Engineer: The target is NADH-cytochrome b5 reductase from Mucorineae, possibly just one domain of it. The site is a patch of helices, strands and loops, and the binder is a nanobody.

Target sequence: MAFSPSEFRPFKLHQIERVNHNVSLFRFKLPDDKHVAGLPVTSCVVFRAQITKDGKTEEVIRPYTPTSPEETKGYVDFVIKDYPQGLMSRHIHSMKEGDTIDIKGPFEKWNWEKKPVAEVGMIAGGTGITPMLQLLRRVFDNKSNDMTSKFTLVFGNITEEDILFKKELDELEKKYPANFKVHYILEQPPTGWTGSVGYVTPDLIKKYMPKPNNESSAVFVCGPTPLMEVVSGDKNPDKSQGPLKGFLSNLGYTSDFVYKF

Starting nanobody: QVQLQESGGGLVQAGGSLRLSCVASGRSISTDVMVWFRQAPGKERKFVAAILGKYTLYAESVKGRFTISRDNAKNTVHLQMNSLKPEDTAVYYCHSSRFYDDDDYWGKGTQVTVSS

Here is the predicted structure of the unmutated complex.
């Protein structure tokens, strides 16, 4: 197996592809060209590096969700945003092809096959789209004529250029309009923008998410820390779900129906 | 480069009031999530209050006693602290980030000490 949840293993950066002004795709080579990564859908891994800033070196560990399809052989991809104040993201963006980084995983998150529901709401911001996309790919792959579940994605970003995977999401909505809807929010929209402007607000949650605590529903939240804190409350430091807070709590949702990626 | 400067801390008796200010430079805070955190000695930093647009959020321990507000013209966030208790003693930190971005900034903090 390429990855282990009990130990870090080095992986070689094979390819870097620029996605937009501050996001790139990082392709890591697996030990064997014929092997898949073995990462369950929506699972994450953790990256580990020794990072020096201002003469001080520390070990930094951060989670990332892969963006390559589950069946991909020979490599695994991560789409990573460069944050000026982020230690790990800056380090990864400074890597060259051939450099290595320690990776441990998988760490399982949501298992769709074990707990499918009739209505799924998804609230994503920025690179928080990645676990949502992986789930959508799994659910809509080869399932066109028996799909009864409905997925609604609210996806917020600063500018239109920041919307990762927009073409794929739009095509998915076009192909499965009865089962998938996407609603984009931009803080700084272009001229002629027809989506929402601003933030994920209580009104947008009420409009697009399943009703609070519907027995066969789930709301998934994944995004930058400020989005998480305001919408749902963030996860605990140990990565457990933590208390439900913020807009979702104020609207009557409970922890049993909200999952933070 | 964003810089945050807190002020308004000090020593106050229980039941008293203080008003903290956080002045931002290098970026307009009008679209930021502005947060006050506090840290007591030997404890982890804890959320106190946040403001985003017209929306405010408060920790249960401060609801009804603290009010967060924003003056966009002065690029400043305030924390009005009333009915102060000894357990409110902490260094208070101002924090700024965009709603859709993890690129955050911290002030250096201001000490608040509430005596019994």

How do the two meet?

Analyst: With each chain numbered sequentially, not by an antibody scheme, the binder's CDR3 loop stretches from target Tyr83 to Tyr199 and Leu227, while CDR1 and CDR2 reach target Pro226, Val230 and Phe247. All structures and binding outcomes here are computed predictions, not measurements.

Engineer: With that as the parent sequence, what do p.Asp102Trp and p.Asp103Met do in CDR3?

Analyst: Predicted affinity is about the same, so the parent stays. Binder Trp102 gives up the aspartate's hydrogen bonds to target Thr225 but forms one to Tyr83 and adds packing against Gly223. Binder Met103 replaces a hydrogen bond to target Gln85 with packing. Gains and losses may cancel.

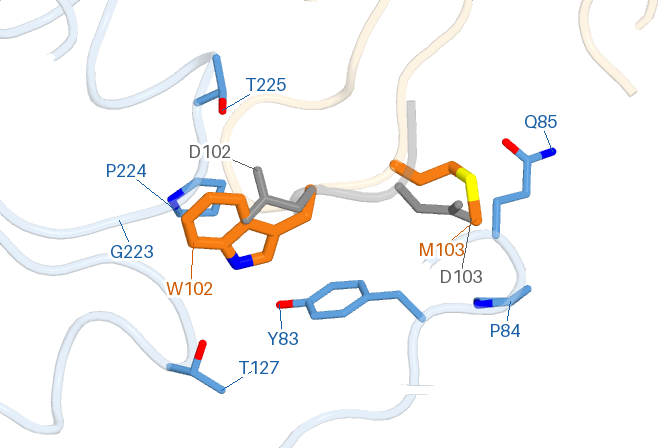
Substitutions p.Asp102Trp and p.Asp103Met near target Tyr83, Gln85 and Thr225, with old side chains gray, new ones orange and target residues blue. Each close-up shows one of several predicted models, with close polar atoms joined by dashes; the text counts only contacts that most of the models share.

Engineer: What about p.Leu52Trp in CDR2, with p.Tyr100Phe and p.Asp101Ser?

Analyst: Predicted affinity is much lower. Binder Trp52 extends beyond target Tyr199 to Val230 and Phe247. Binder Phe100 loses hydrogen bonds to the target backbone, and Ser101 trades a salt bridge with target Lys81 for a hydrogen bond. The bulky tryptophan may disturb the fit, though it is not tested alone.

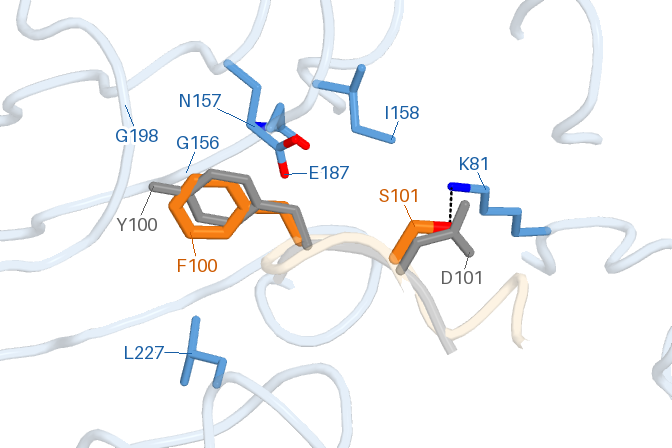
Substitutions p.Tyr100Phe and p.Asp101Ser with target Lys81, Glu187 and Leu227.

Engineer: And p.Leu52Ile with p.Tyr100Phe?

Analyst: This pair is predicted to strengthen binding and becomes the parent sequence. Without the hydroxyl, binder Phe100 no longer bonds to the backbone of target Gly198 and Val200, but it packs against Ile185 and Val200, nonpolar neighbors suited to a plain ring. Binder Ile52 stays on target Tyr199 and adds a backbone hydrogen bond. Phe100 alone therefore seems unlikely to explain the previous drop.

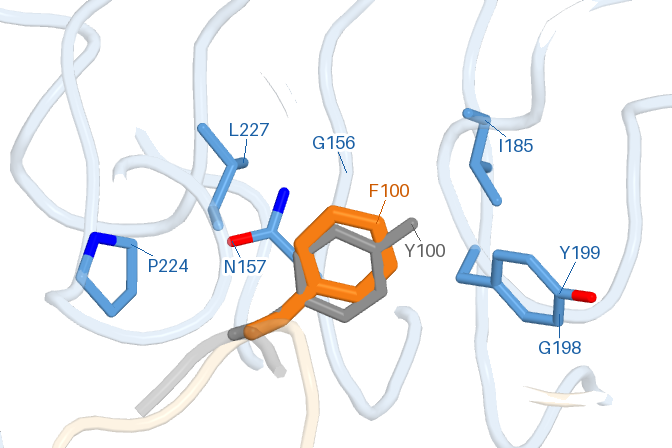
Substitution p.Tyr100Phe among target Ile185, Gly198, Tyr199 and Leu227.

Engineer: How do p.Ser97Arg and p.Phe99Gly fare?

Analyst: They are predicted to weaken binding greatly. Binder Arg97 touches target Pro226 as serine does, but Gly99 has no ring to lay against target Tyr199, Val200, Leu227 and Val230. Its new backbone hydrogen bonds probably cannot make up for vacating that hydrophobic patch.

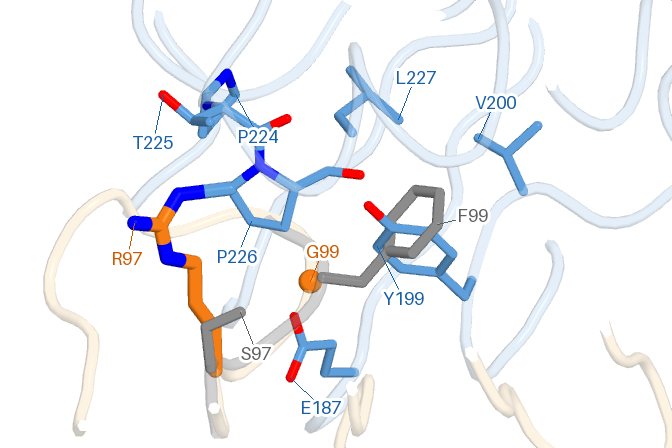
Substitutions p.Phe99Gly and p.Ser97Arg beside target Tyr199, Pro226 and Leu227.

Engineer: What of p.Ser97Ala, p.Arg98Lys and p.Asp102Glu?

Analyst: Predicted affinity is higher, and all three carry forward. Binder Ala97 stays on target Pro226, Lys98 loses arginine's salt bridge to target Glu187, and Glu102 keeps the hydrogen bonds to target Thr225. The backbones of binder Phe99 and Phe100 now bond to Glu187, so the loop may sit better, but no single substitution can take the credit.

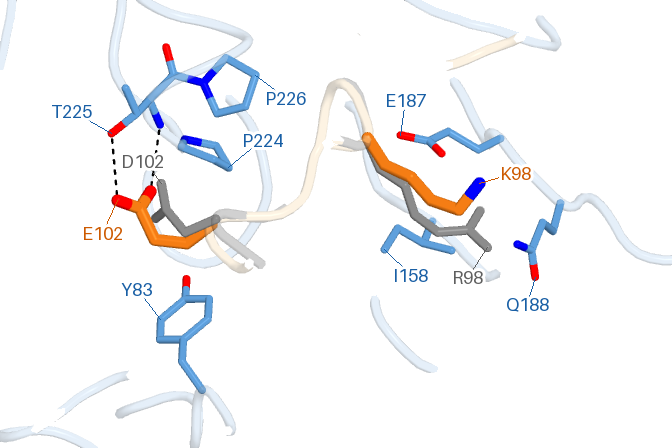
Substitutions p.Asp102Glu and p.Arg98Lys with target Tyr83, Glu187 and Thr225.

Engineer: Suppose the variant has p.Phe99Leu and p.Asp103Thr.

Analyst: Its predicted affinity is lower. Binder Leu99 reaches the same hydrophobic residues as phenylalanine, perhaps filling the space less well, and the loop's backbone bonds to target Glu187 disappear. Binder Thr103 also loses most of its contact with target Tyr83 and Pro84.

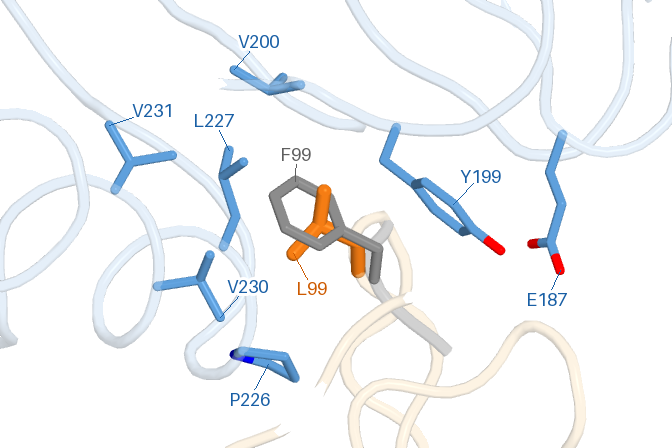
Substitution p.Phe99Leu near target Tyr199, Leu227 and Val230.

Engineer: And p.Phe100Thr with p.Asp103Thr?

Analyst: These are predicted to weaken binding. The small binder Thr100 retains target Gly156 and Asn157 but loses Ile185, Glu187, Tyr199, Val200 and Leu227. That lost coverage is a plausible cause, although binder Thr103, again only grazing the target, could contribute to both declines.

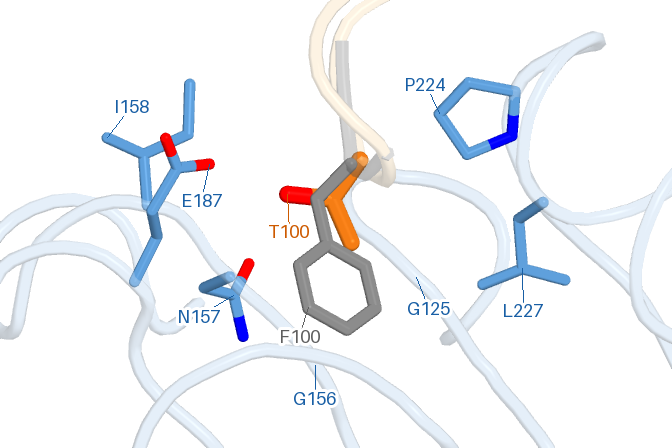
Substitution p.Phe100Thr beside target Gly156, Asn157 and Leu227.

Engineer: What happens with p.Leu57Thr in CDR2 and p.Glu102Ile?

Analyst: Predicted affinity is far lower. Binder Thr57 only brushes target Val230 and Gly246, where leucine rests. Binder Ile102 still meets target Tyr83 and Pro224, but its side chain cannot hydrogen-bond to Thr225. Either loss could matter.

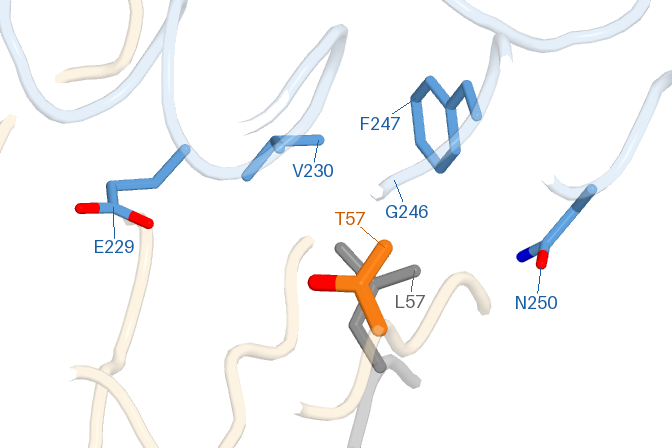
Substitution p.Leu57Thr with target Val230, Gly246 and Phe247.

Engineer: How about p.Val33Ile in CDR1 and p.Tyr105Phe in CDR3?

Analyst: The variant has lower predicted affinity. Binder Ile33 keeps target Pro226 and Val230, and Phe105 loses only a faint contact with target Gln85. Binder Ile52 slips off Val230, but the contacts do not clearly explain the result.

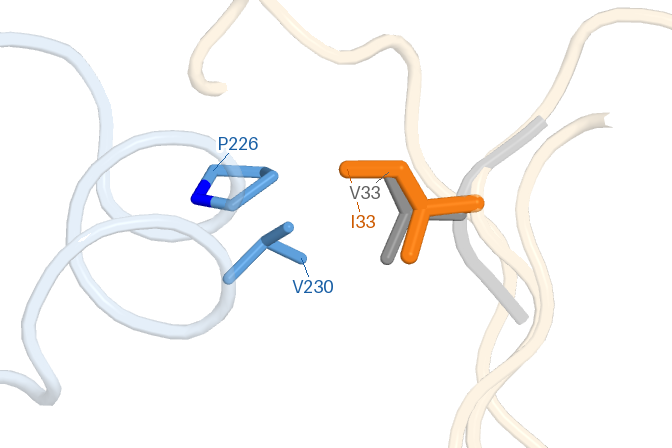
Substitution p.Val33Ile next to target Pro226 and Val230.

Engineer: And p.Val33Phe with p.Phe100Asn?

Analyst: They are predicted to weaken binding sharply. The nanobody shifts on the target. Its polar Asn100 leaves the hydrophobic patch for hydrogen bonds with target Lys81, Asn157 and Ile158, while its Phe33 reaches target Tyr199 and its Phe99 loses target Val230. The polar contacts seem a poor exchange for the ring's packing.

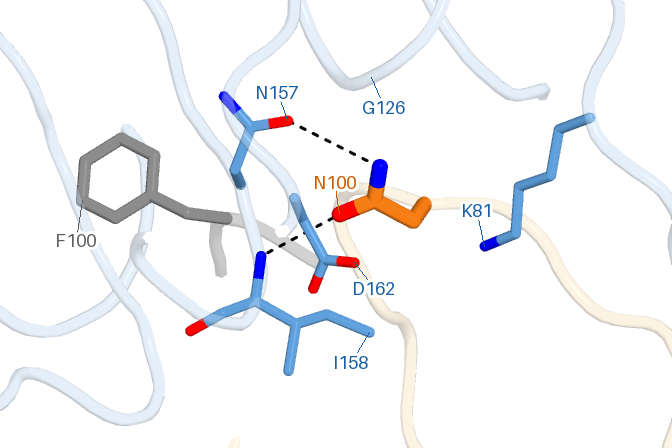
Substitution p.Phe100Asn near target Lys81, Asn157 and Ile158, with the old binder overlaid on the new pose.

Engineer: What do p.Val33Leu and p.Glu102Asp give?

Analyst: Lower predicted affinity. Binder Leu33 loses target Pro226. Binder Asp102, one carbon shorter than glutamate, keeps a hydrogen bond to target Thr225 but loses the one to its backbone, along with packing on Tyr83 and Pro224. Aspartate makes those contacts in the starting design, so the value of extra reach may depend on its neighbors.

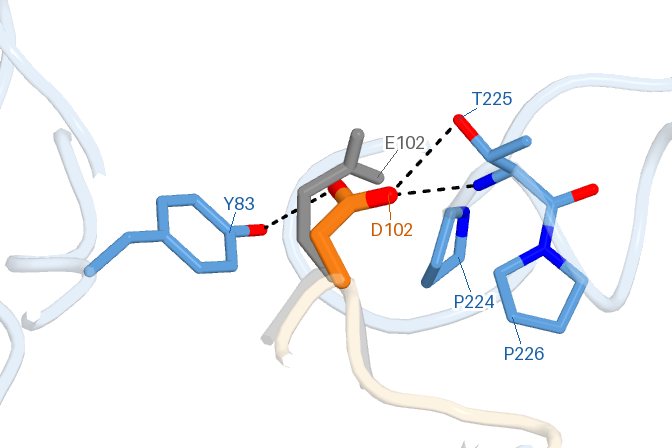
Substitution p.Glu102Asp with target Tyr83, Pro224 and Thr225.

Engineer: What about p.Leu57Tyr and p.Glu102Phe?

Analyst: Predicted affinity is much lower. Binder Tyr57 exchanges target Val230 for Lys245. Binder Phe102 lies against target Tyr83, Gly223 and Pro224, but loses the Thr225 bonds without forming the Tyr83 bond seen with tryptophan. Binder Phe99 and Phe100 also lose backbone hydrogen bonds, suggesting a wider disturbance.

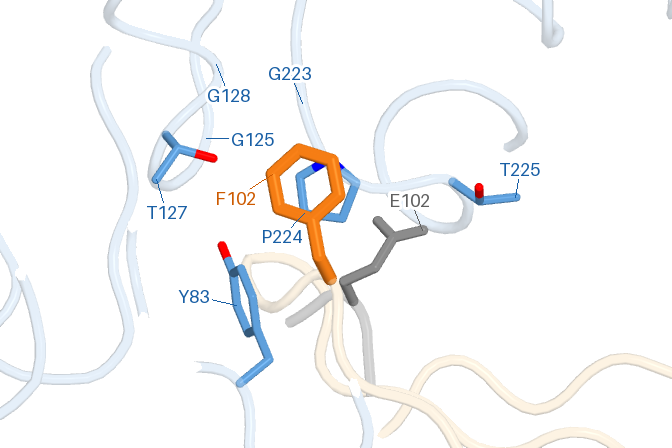
Substitution p.Glu102Phe among target Tyr83, Gly223 and Thr225.

Engineer: And p.Phe99Tyr with p.Glu102Gly?

Analyst: Together they are predicted to weaken binding. Binder Tyr99 keeps the ring's packing and bonds to the backbone of target Val200, but loses its own backbone bonds to Glu187 and Leu227. Binder Gly102 surrenders the target Thr225 bonds and nearly all its packing, which may be the greater cost.

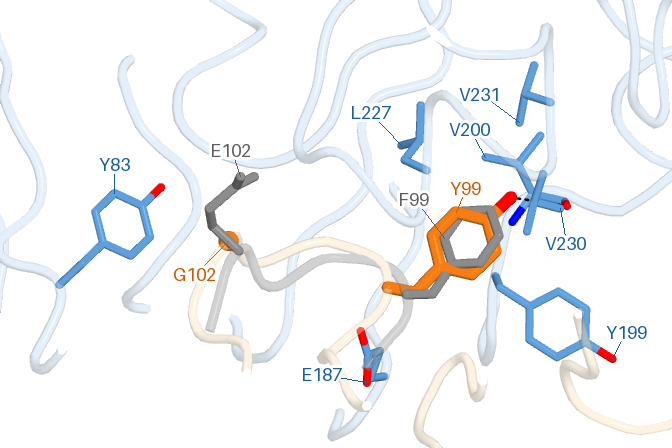
Substitutions p.Phe99Tyr and p.Glu102Gly near target Tyr83, Val200 and Leu227.

Engineer: How do p.Val33Tyr and p.Leu57Arg compare?

Analyst: Predicted affinity is essentially unchanged, and the parent sequence stays. Both engage target Glu229, binder Tyr33 through a hydrogen bond and Arg57 through a salt bridge. These may offset the loss of leucine's packing on target Val230 and Gly246.

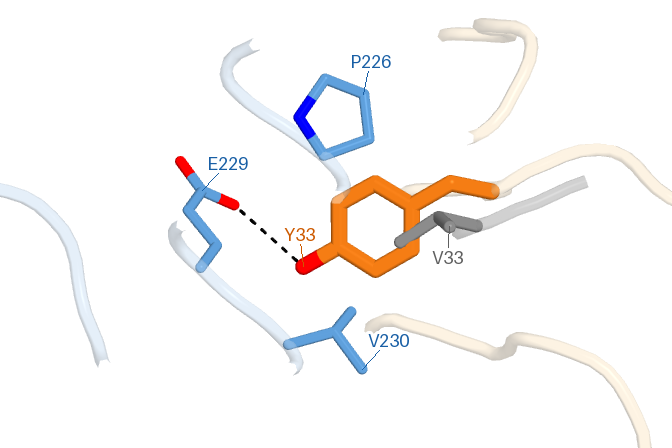
Substitution p.Val33Tyr beside target Pro226, Glu229 and Val230.

Engineer: What about p.Asp101Ser and p.Asp104Gly?

Analyst: They are predicted to strengthen binding, and both enter the parent sequence. Binder Ser101 touches target Ile158 as aspartate does, and binder Lys98 now joins it there. Binder Gly104 loses a backbone bond to target Gln85. These contacts explain little; removing two negative charges or freeing the loop might help.

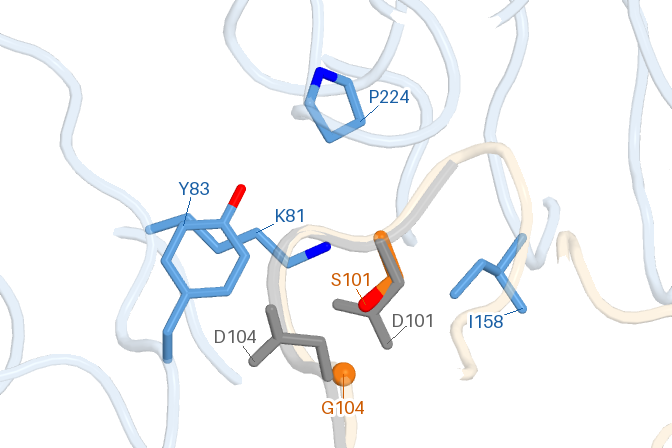
Substitutions p.Asp101Ser and p.Asp104Gly with target Lys81, Tyr83 and Ile158.

Engineer: And p.Ile52Leu, p.Phe99Tyr and p.Asp103Lys?

Analyst: That variant's predicted affinity is far lower. Binder Leu52 loses target Val230, as does binder Val33. Binder Tyr99 gains a bond to target Val200 but loses Val231, and Lys103, like the aspartate it replaces, hardly meets the target. Looser packing on this helix may contribute, but the size of the drop is unexplained.

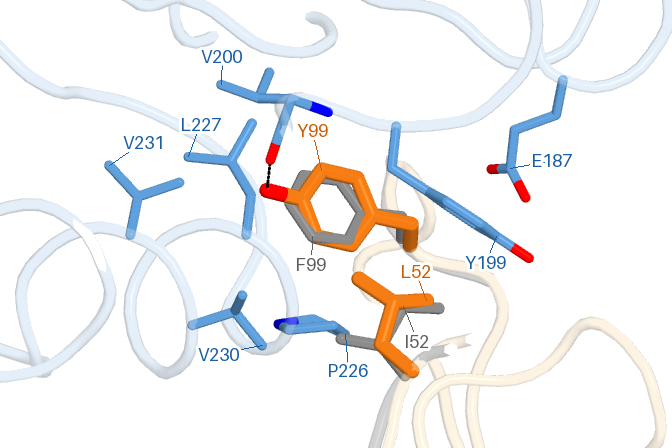
Substitutions p.Phe99Tyr and p.Ile52Leu near target Tyr199, Val230 and Val231.

Engineer: What do p.Ser28Thr, p.Lys54Glu and p.Phe99Met do?

Analyst: They leave predicted affinity about level and are not kept. Binder positions 28 in CDR1 and 54 in CDR2 have little or no target contact either way. Binder Met99 loses target Val231 and the Glu187 bond but still covers Tyr199, Val200, Leu227 and Val230, suggesting that a flexible hydrophobic chain can stand in for the ring.

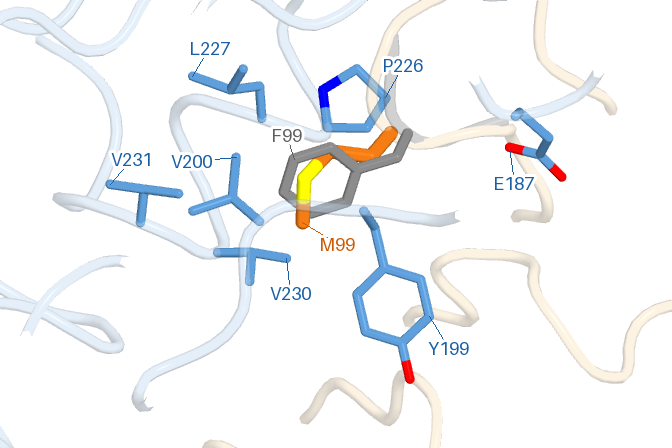
Substitution p.Phe99Met among target Tyr199, Leu227 and Val230.

Engineer: Which design comes out best overall?

Analyst: The one carrying p.Leu52Ile, p.Ser97Ala, p.Arg98Lys, p.Tyr100Phe, p.Asp101Ser, p.Asp102Glu and p.Asp104Gly. Its predicted affinity is far higher than the starting design's, and its interface is modelled with confidence.

Final nanobody: QVQLQESGGGLVQAGGSLRLSCVASGRSISTDVMVWFRQAPGKERKFVAAIIGKYTLYAESVKGRFTISRDNAKNTVHLQMNSLKPEDTAVYYCHSAKFFSEDGYWGKGTQVTVSS

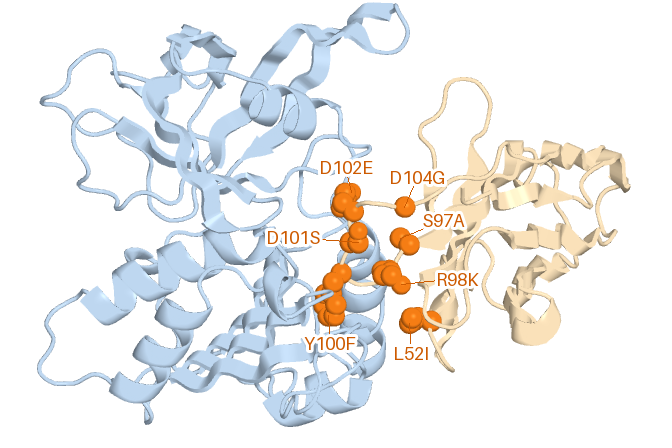
The whole final complex, with the target pale blue, the binder pale orange and side chains that differ from the start as orange spheres.

Engineer: So what does this target want from a binder?

Analyst: The predictions favor large nonpolar side chains at binder positions 99 and 100, covering target Tyr199, Val200 and Leu227. Phenylalanine suits both, and methionine appears tolerated at 99. They favor glutamate at binder 102, bonding to target Thr225 while resting on Tyr83 and Pro224. Around this core, binder Val33, Ile52 and Leu57 supply aliphatic packing on target Val230, although a polar pair at 33 and 57 engaging target Glu229 does about as well. Small neutral residues fit at binder 97, 101 and 104.

The predictions disfavor variants with glycine or tyrosine at binder 99, small polar residues at 100, tryptophan at 52, or a side chain at 102 that cannot hydrogen-bond. Because every variant combines substitutions, each of these preferences remains an inference.